# Side-chain swaps in a minibinder against a Bacillota HD domain-containing protein

The starting design was a 69-residue helical minibinder, modelled against a mostly helical surface of an HD domain-containing protein from Bacillota.

Target sequence: MTIPKQVQNDYKRWYHFLEQEVQFSLSDSEKHTKEHCARVLLFALLIADKMDLSQKEREALCAAAVFHDSRRQNDWLDVDHGQRAADYYRDYCQTNSLSFDNRVYLVMAFHDRDDVLGEAALTEQKSGILLYHIFKDADALDRFRLGPNGLDIRYLRTAEGKSLYCYAEQFERGDANA

Starting design: MTLEEEYERIYKKMSPESREAYDKIKDDPEYDVSLFFILFRFDSGGMSEERLARRLKFFAKLHEEKANQ

Predicted structure:
């Protein structure tokens, strides 16, 4: 599959932003956590491209991807890390040039919650539930890092996310054997 | 700059081991997404050359196995 030029450009810009601007609270696995966010960023952009999302919609997914795990306190169950990441994003936007998007805030705040809760939170945002589903699919596609049975394809919400299942599994097999 | 030109620049930074593995898979569209991710991460300093070589060799082995079916 040829990588669309828009995906290439958005990925490189937001990858550099992730590396240079986003501070991760968990220092002893910071590079591993940033690598996860980089994979989620790429998956989100590939799904967004398949759906012909607008520039603002793609930007929202990218911001969510790079911030969403930045406030984890451990690699285990970390209740409310989504809410902490959302608050960090908001604070970052208040003191930096990145424009605040309430959809990014809500997608992150609820990314570690049951879908019904995130859907309810985003129902009144333009494209809100769609962006939430895309983001959760992009995040879920990286679950193979947790083990070979890390992702059940039935948990994916979008057809475009499901279309990436084999790539995500194959990609993680390469990393596990490296 | 095209992706091809970018990959040619990155290729010059690879070990001989990584170059050999890359050459086996570079023309197969199946690996386009994986190559994009790992080469850009390598070029950006986020992946060691040793890790790059292991990942490229895995994909090269997988490619050879498919070709021998």
């Amino acid at each position: 599959m040829t990588i669309p030029k828009q995906v290439q450009n958005d990925y490189k810009r937001w990858y550099h932003f992730l590396e240079q601007e986003v501070q991760f609270s968990l220092s002893d696995s910071e590079k591993h956590t940033k690598e996860h966010c980089a994979r989620v960023l790429l998956f989100a952009l590939l799904i967004a491209d398949k759906m012909d999302l607008s520039q603002k919609e793609r930007e929202a997914l990218c911001a969510a991807a790079v911030f969403h795990d930045s406030r984890r306190q451990n690699d285990w169950l970390d209740v409310d890390h989504g809410q902490r990441a959302a608050d960090y994003y908001r604070d970052y936007c208040q003191t930096n040039s990145l424009s605040f998007d309430n959809r990014v805030y809500l997608v992150m705040a609820f990314h570690d919650r049951d879908d019904v809760l995130g859907e309810a939170a985003l129902t009144e945002q333009k494209s809100g539930i769609l962006l939430y589903h895309i983001f959760k699919d992009a995040d879920a596609l990286d679950r193979f890092r947790l083990g070979p049975n890390g992702l059940d394809i039935r948990y994916l919400r979008t057809a475009e996310g499901k279309s990436l299942y084999c790539y995500a599994e194959q990609f993680e097999r390469g990393d596990a054997n490296a | 700059m095209t992706l091809e030109e970018e990959y040619e620049r990155i290729y010059k930074k690879m070990s001989p081991e990584s170059r050999e593995a890359y050459d086996k898979i570079k023309d197969d569209p199946e690996y386009d997404v994986s190559l994009f991710f790992i080469l850009f991460r390598f070029d950006s300093g986020g992946m060691s050359e040793e890790r790059l070589a292991r990942r490229l060799k895995f994909f090269a082995k997988l490619h050879e196995e498919k070709a021998n079916q």

Binder helix 3 laid F36, F37 and F40 across a patch including target Y11, Y15, L42 and F171. Helix 4 ran along the target's C-terminal end, pairing arginines with target E35 and D175, while helix 1 reached target Q8 and K12. All structures and outcomes here come from computational predictions of the interface, not measurements.

## Design 1: M1→N

Binder M1 hydrogen-bonded through its backbone to target K5. The call for M1→N was that predicted binding was flat. Asparagine kept that bond, which probably depended little on the side chain. The starting design remained the parent sequence, meaning the best so far and the basis for the next swap.

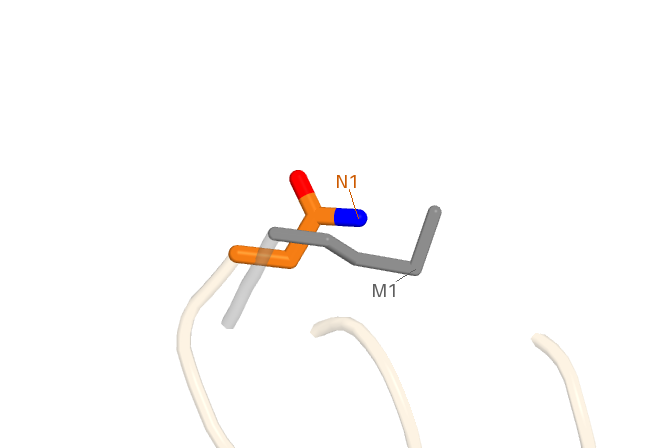
M1→N, with the old side chain gray and the new one orange; target residues, blue in close-ups, are too distant to appear here. Here and below, any dashes link polar atoms that lie close in one sampled model; a bond that most other predictions lack is treated as absent in the text.

## Design 2: L3→S + R51→N + F59→N

Binder L3 rested on target Q8, R51 formed salt bridges with target E35 and D175, and F59 met target Q170. I'd call this trio a predicted loser for binding. The smaller polar replacements made little contact, so lost packing and charge pairing could both have contributed.

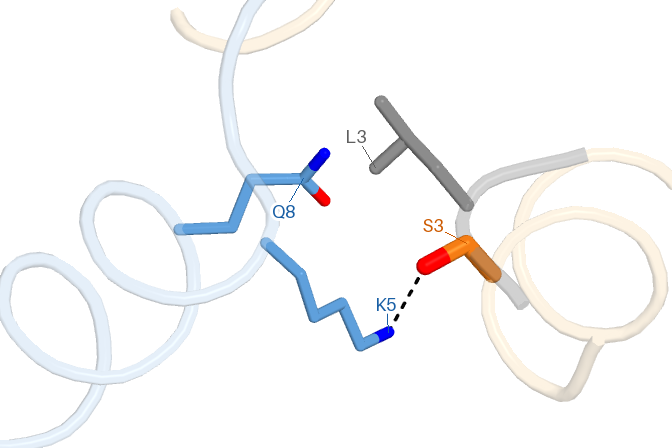
L3→S with target K5 and Q8.

## Design 3: D32→S

Binder D32 lay against target M1 and hydrogen-bonded to the target T2 backbone. With D32→S, the modelled binder appeared to bind about as tightly. Serine only grazed target M1 and I3, suggesting that aspartate's contacts had added little.

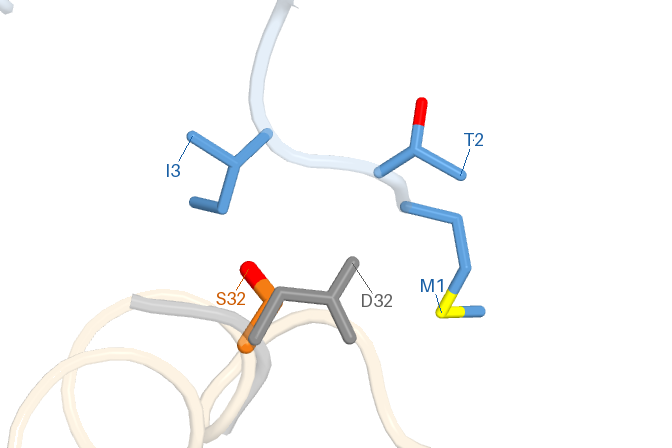
D32→S with target M1, T2 and I3.

## Design 4: Y31→F + S34→M + F40→P

Binder Y31 brushed target Q170, S34 met target F171, and F40 covered target Y11, K12, Y15 and H16. Following these swaps, the complex showed impaired predicted binding. Methionine reached target Y167 and F171, but F31 and P40 had no lasting contact. I suspect proline, which removed packing and tends to distort helices, though it was not tried alone.

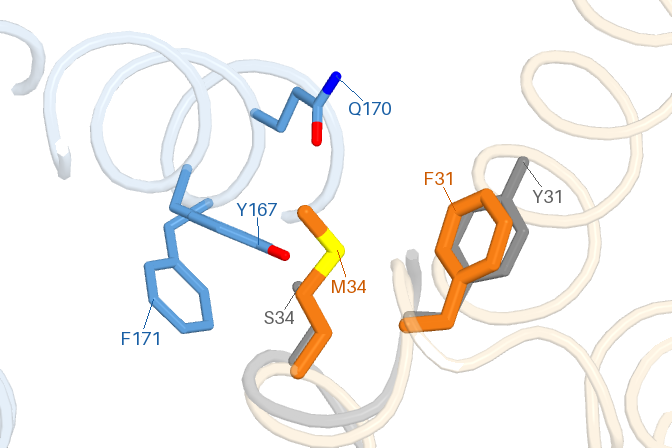
S34→M and Y31→F with target Y167, Q170 and F171.

## Design 5: D32→E

This swap lengthened the binder aspartate beside target M1 and T2. With D32→E, the prediction was that the binder may well bind more avidly. Glutamate lay along target M1, T2 and I3 and hydrogen-bonded to the I3 backbone, probably helped by its extra reach. This became the parent sequence.

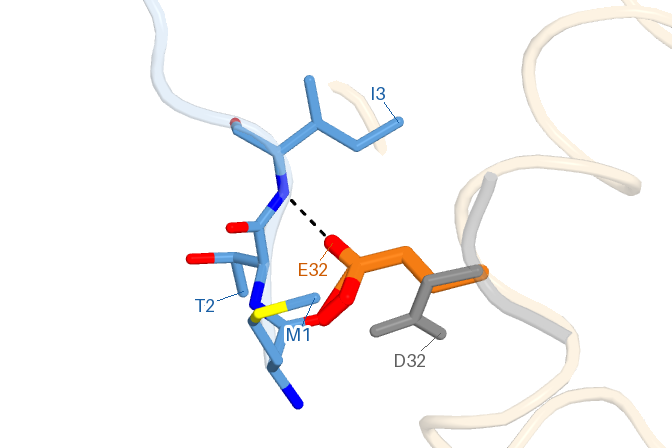
D32→E with target M1, T2 and I3.

## Design 6: V33→S

Binder V33 now sat against target I3 and Y167. The call for V33→S was no real change in predicted binding, and valine stayed. Serine hydrogen-bonded to target Y167 and the target M1 backbone, perhaps offsetting the lost hydrophobic contact.

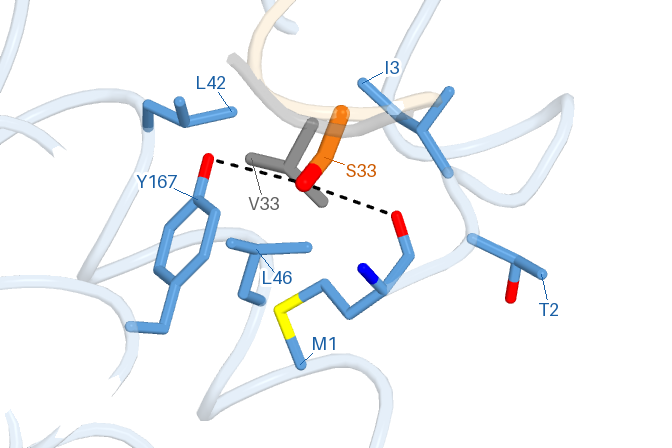
V33→S with target M1, T2, I3, L42, L46 and Y167.

## Design 7: R55→N

Binder R55 stretched over target F171, G174 and D175, hydrogen-bonding to the F171 backbone and forming a salt bridge with D175. I'd call R55→N a loser for predicted binding. Asparagine only skimmed this surface, probably being too short to cover it, and had no charge to pair.

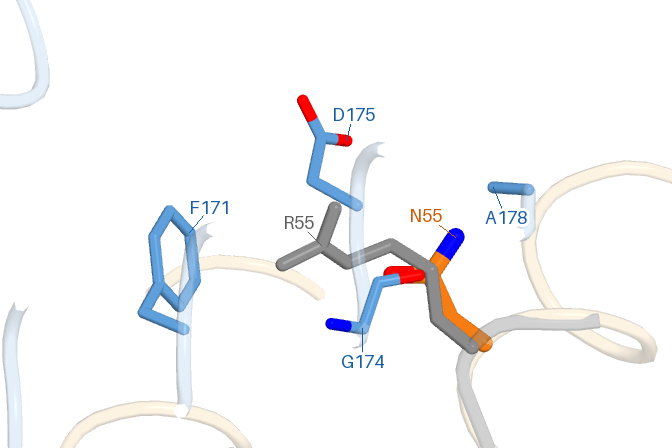
R55→N with target F171, G174, D175 and A178.

## Design 8: Y31→S + F37→Q + S44→N

Binder Y31 grazed target Q170, F37 nestled among target Y11, A38, R39, L42 and F171, and S44 met target Y15. With these swaps, the binder appeared to hold just as tightly in the model, and none was kept. Glutamine still touched target L42 and F171 and added a hydrogen bond to target Y167, possibly compensating for reduced packing.

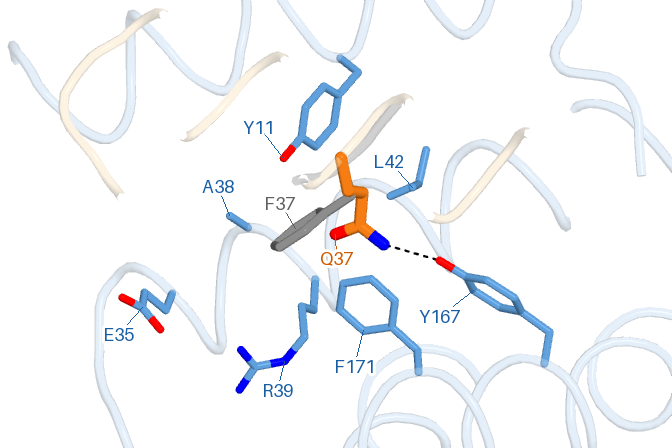
F37→Q with nearby target residues, including L42, Y167 and F171.

## Design 9: F40→S

Binder F40 spanned target Y11, K12, Y15 and H16. Following F40→S, the complex showed severely impaired predicted binding. Serine scarcely reached target Y11, so this aromatic patch likely needed a larger nonpolar partner.

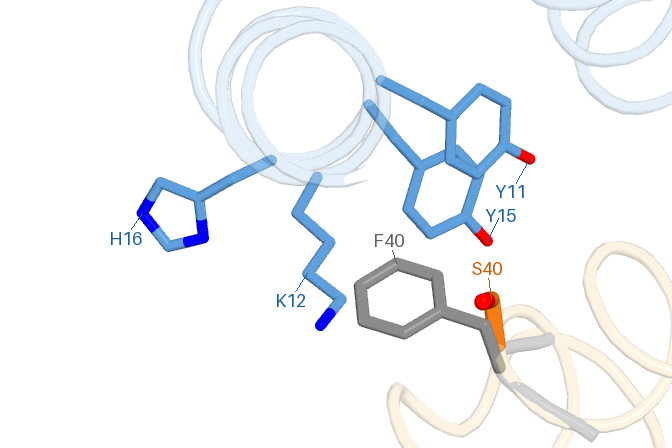
F40→S with target Y11, K12, Y15 and H16.

## Design 10: F37→I

Binder F37 occupied the space between target Y11, A38, R39, L42 and F171. With F37→I, the binder was predicted to bind less avidly. Isoleucine lost target A38 and R39. Since glutamine had been tolerated alongside other swaps, the trouble may have been a branched shape with no compensating hydrogen bond.

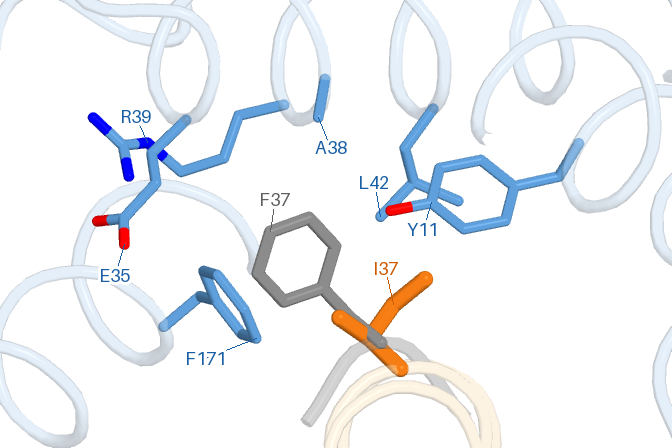
F37→I with target Y11, E35, A38, R39, L42 and F171.

## Design 11: E6→M + E32→D + K66→F

Binder E6 formed a salt bridge with target K12, E32 held the target's N-terminus, and K66 brushed target Q170. The call here was that predicted binding was sharply down. The binder could not be placed reliably, leaving no new contacts to interpret. Removing a charge pair and undoing D32→E were both plausible causes.

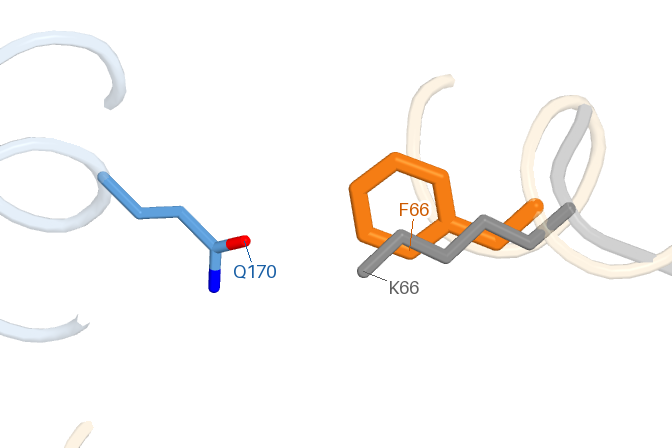
K66→F with target Q170, the variant overlaid on the parent sequence's pose.

## Design 12: E6→D

This swap shortened the binder glutamate paired with target K12. I'd call E6→D a predicted loss for binding. The salt bridge survived, so the contacts did not explain the drop, though shorter reach may have worsened its geometry.

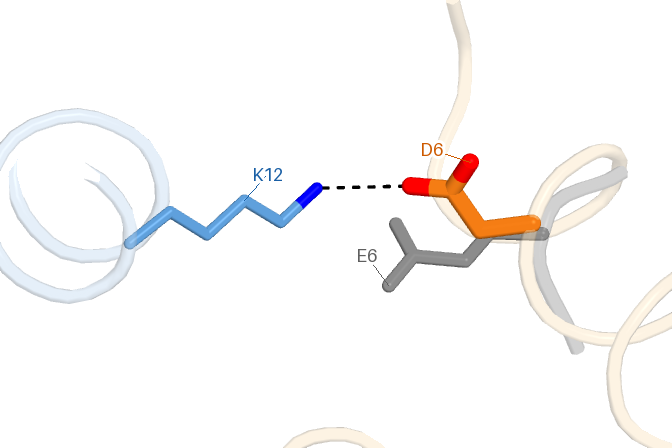
E6→D with target K12.

## Design 13: R55→K

Binder R55 lay across target F171, G174 and D175. With R55→K, the modelled binder appeared to bind about as tightly, and arginine stayed. Lysine kept the backbone hydrogen bond, the salt bridge and most of the packing, suggesting that another long side chain could do the job.

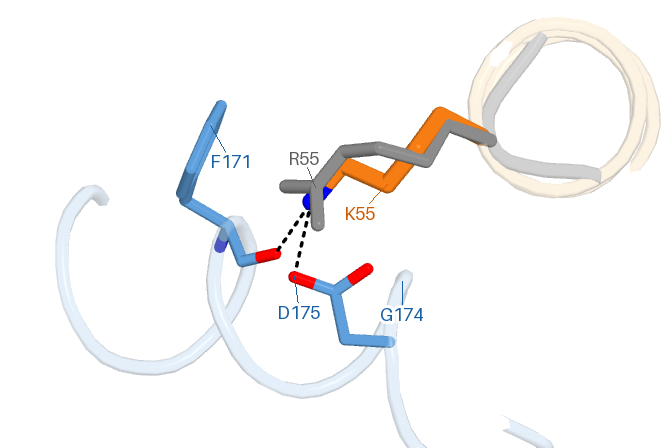
R55→K with target F171, G174 and D175.

## Design 14: G46→L

Binder G46, in a loop, hardly reached target Y15. Following G46→L, the complex showed improved predicted binding. Leucine settled against target Y15 and E19, probably burying surface that glycine had left open. It joined E32 in the parent sequence.

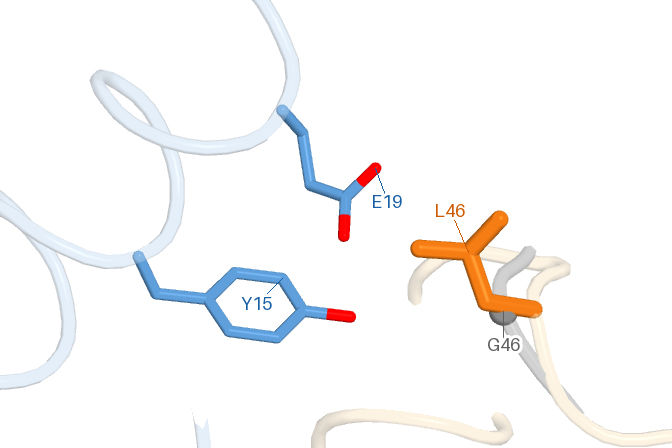
G46→L with target Y15 and E19.

## Design 15: E6→V

Binder E6 still paired with target K12. With E6→V, the binder was expected to bind far less avidly. Valine made no stable target contact. Together with the aspartate result, this suggested that both charge and length mattered.

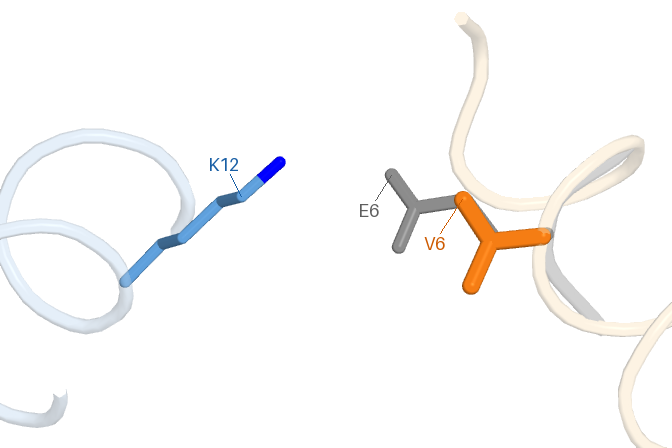
E6→V with target K12.

## Design 16: R51→Y

Binder R51 bridged target E35 and D175, although it sat near the positive target R39. The call for R51→Y was that computed binding was down. Tyrosine offered only a hydrogen bond to target D175, so lost charge pairing apparently outweighed any relief from repulsion.

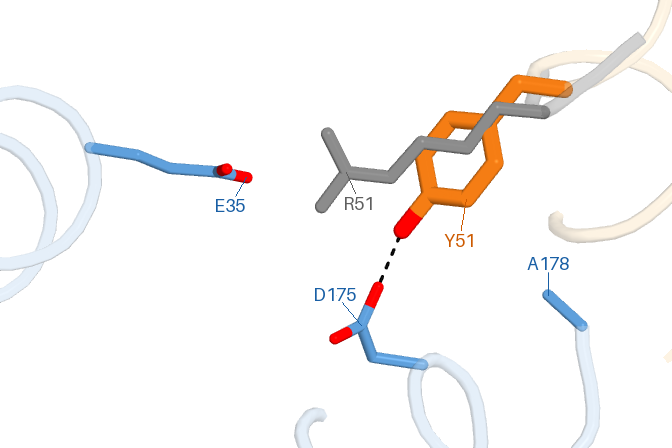
R51→Y with target E35, D175 and A178.

## Design 17: F37→L + F40→I + R55→F

Binder F37 contacted target E35, A38, R39, L42 and F171. F40 covered target Y11, K12, Y15 and H16, and R55 held target F171, G174 and D175. I'd call this combination a predicted winner for binding, and it was kept.

Leucine fitted against target Y11, R39, L42 and F171, while isoleucine retained target Y11 and Y15. Phenylalanine gave up arginine's polar bonds but covered the same residues plus target A178, hinting that coverage mattered more than charge there. None of these swaps was tried alone, so the gain could not be assigned to any one.

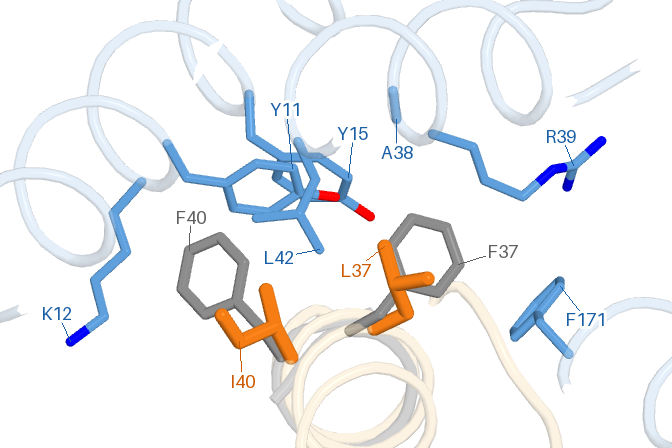
F37→L and F40→I with target Y11, K12, Y15, A38, R39, L42 and F171.

## The final design

Design 17 was the best overall, carrying D32→E + F37→L + F40→I + G46→L + R55→F. Its predicted binding was far better than the starting design's, and its interface was modelled with confidence.

Final sequence: MTLEEEYERIYKKMSPESREAYDKIKDDPEYEVSLFLILIRFDSGLMSEERLARFLKFFAKLHEEKANQ

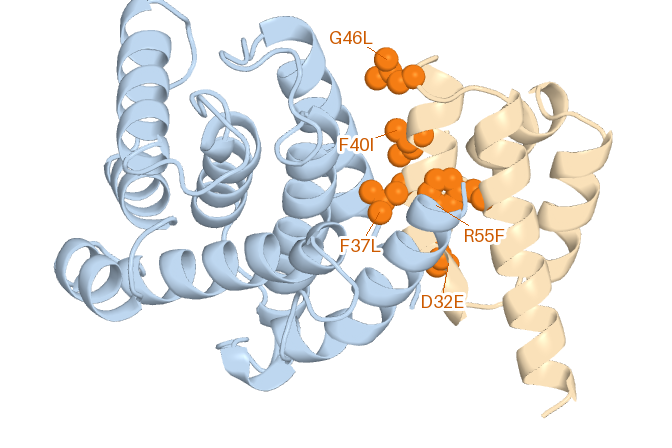
The final complex, with the target pale blue, the binder pale orange and side chains changed from the start as orange spheres.

## What this target wants

The predictions favored a nonpolar core on binder helix 3, with F36, L37 and I40 covering target Y11, Y15, L42 and F171. Position 40 appeared to need hydrophobic bulk, though not necessarily a ring. At 37, hydrophobicity alone was not enough, and shape probably counted. Leucine at binder 46 extended the packing toward target E19, while position 55 suited a long or broad side chain over target F171 and D175.

Around that core, the predictions favored glutamate at binder 6 for target K12, glutamate at 32 for the target's N-terminus, and arginine at 51 for target D175. They argued against shortening or neutralizing binder E6, and against isoleucine at 37, serine or probably proline at 40, tyrosine at 51 and asparagine at 55.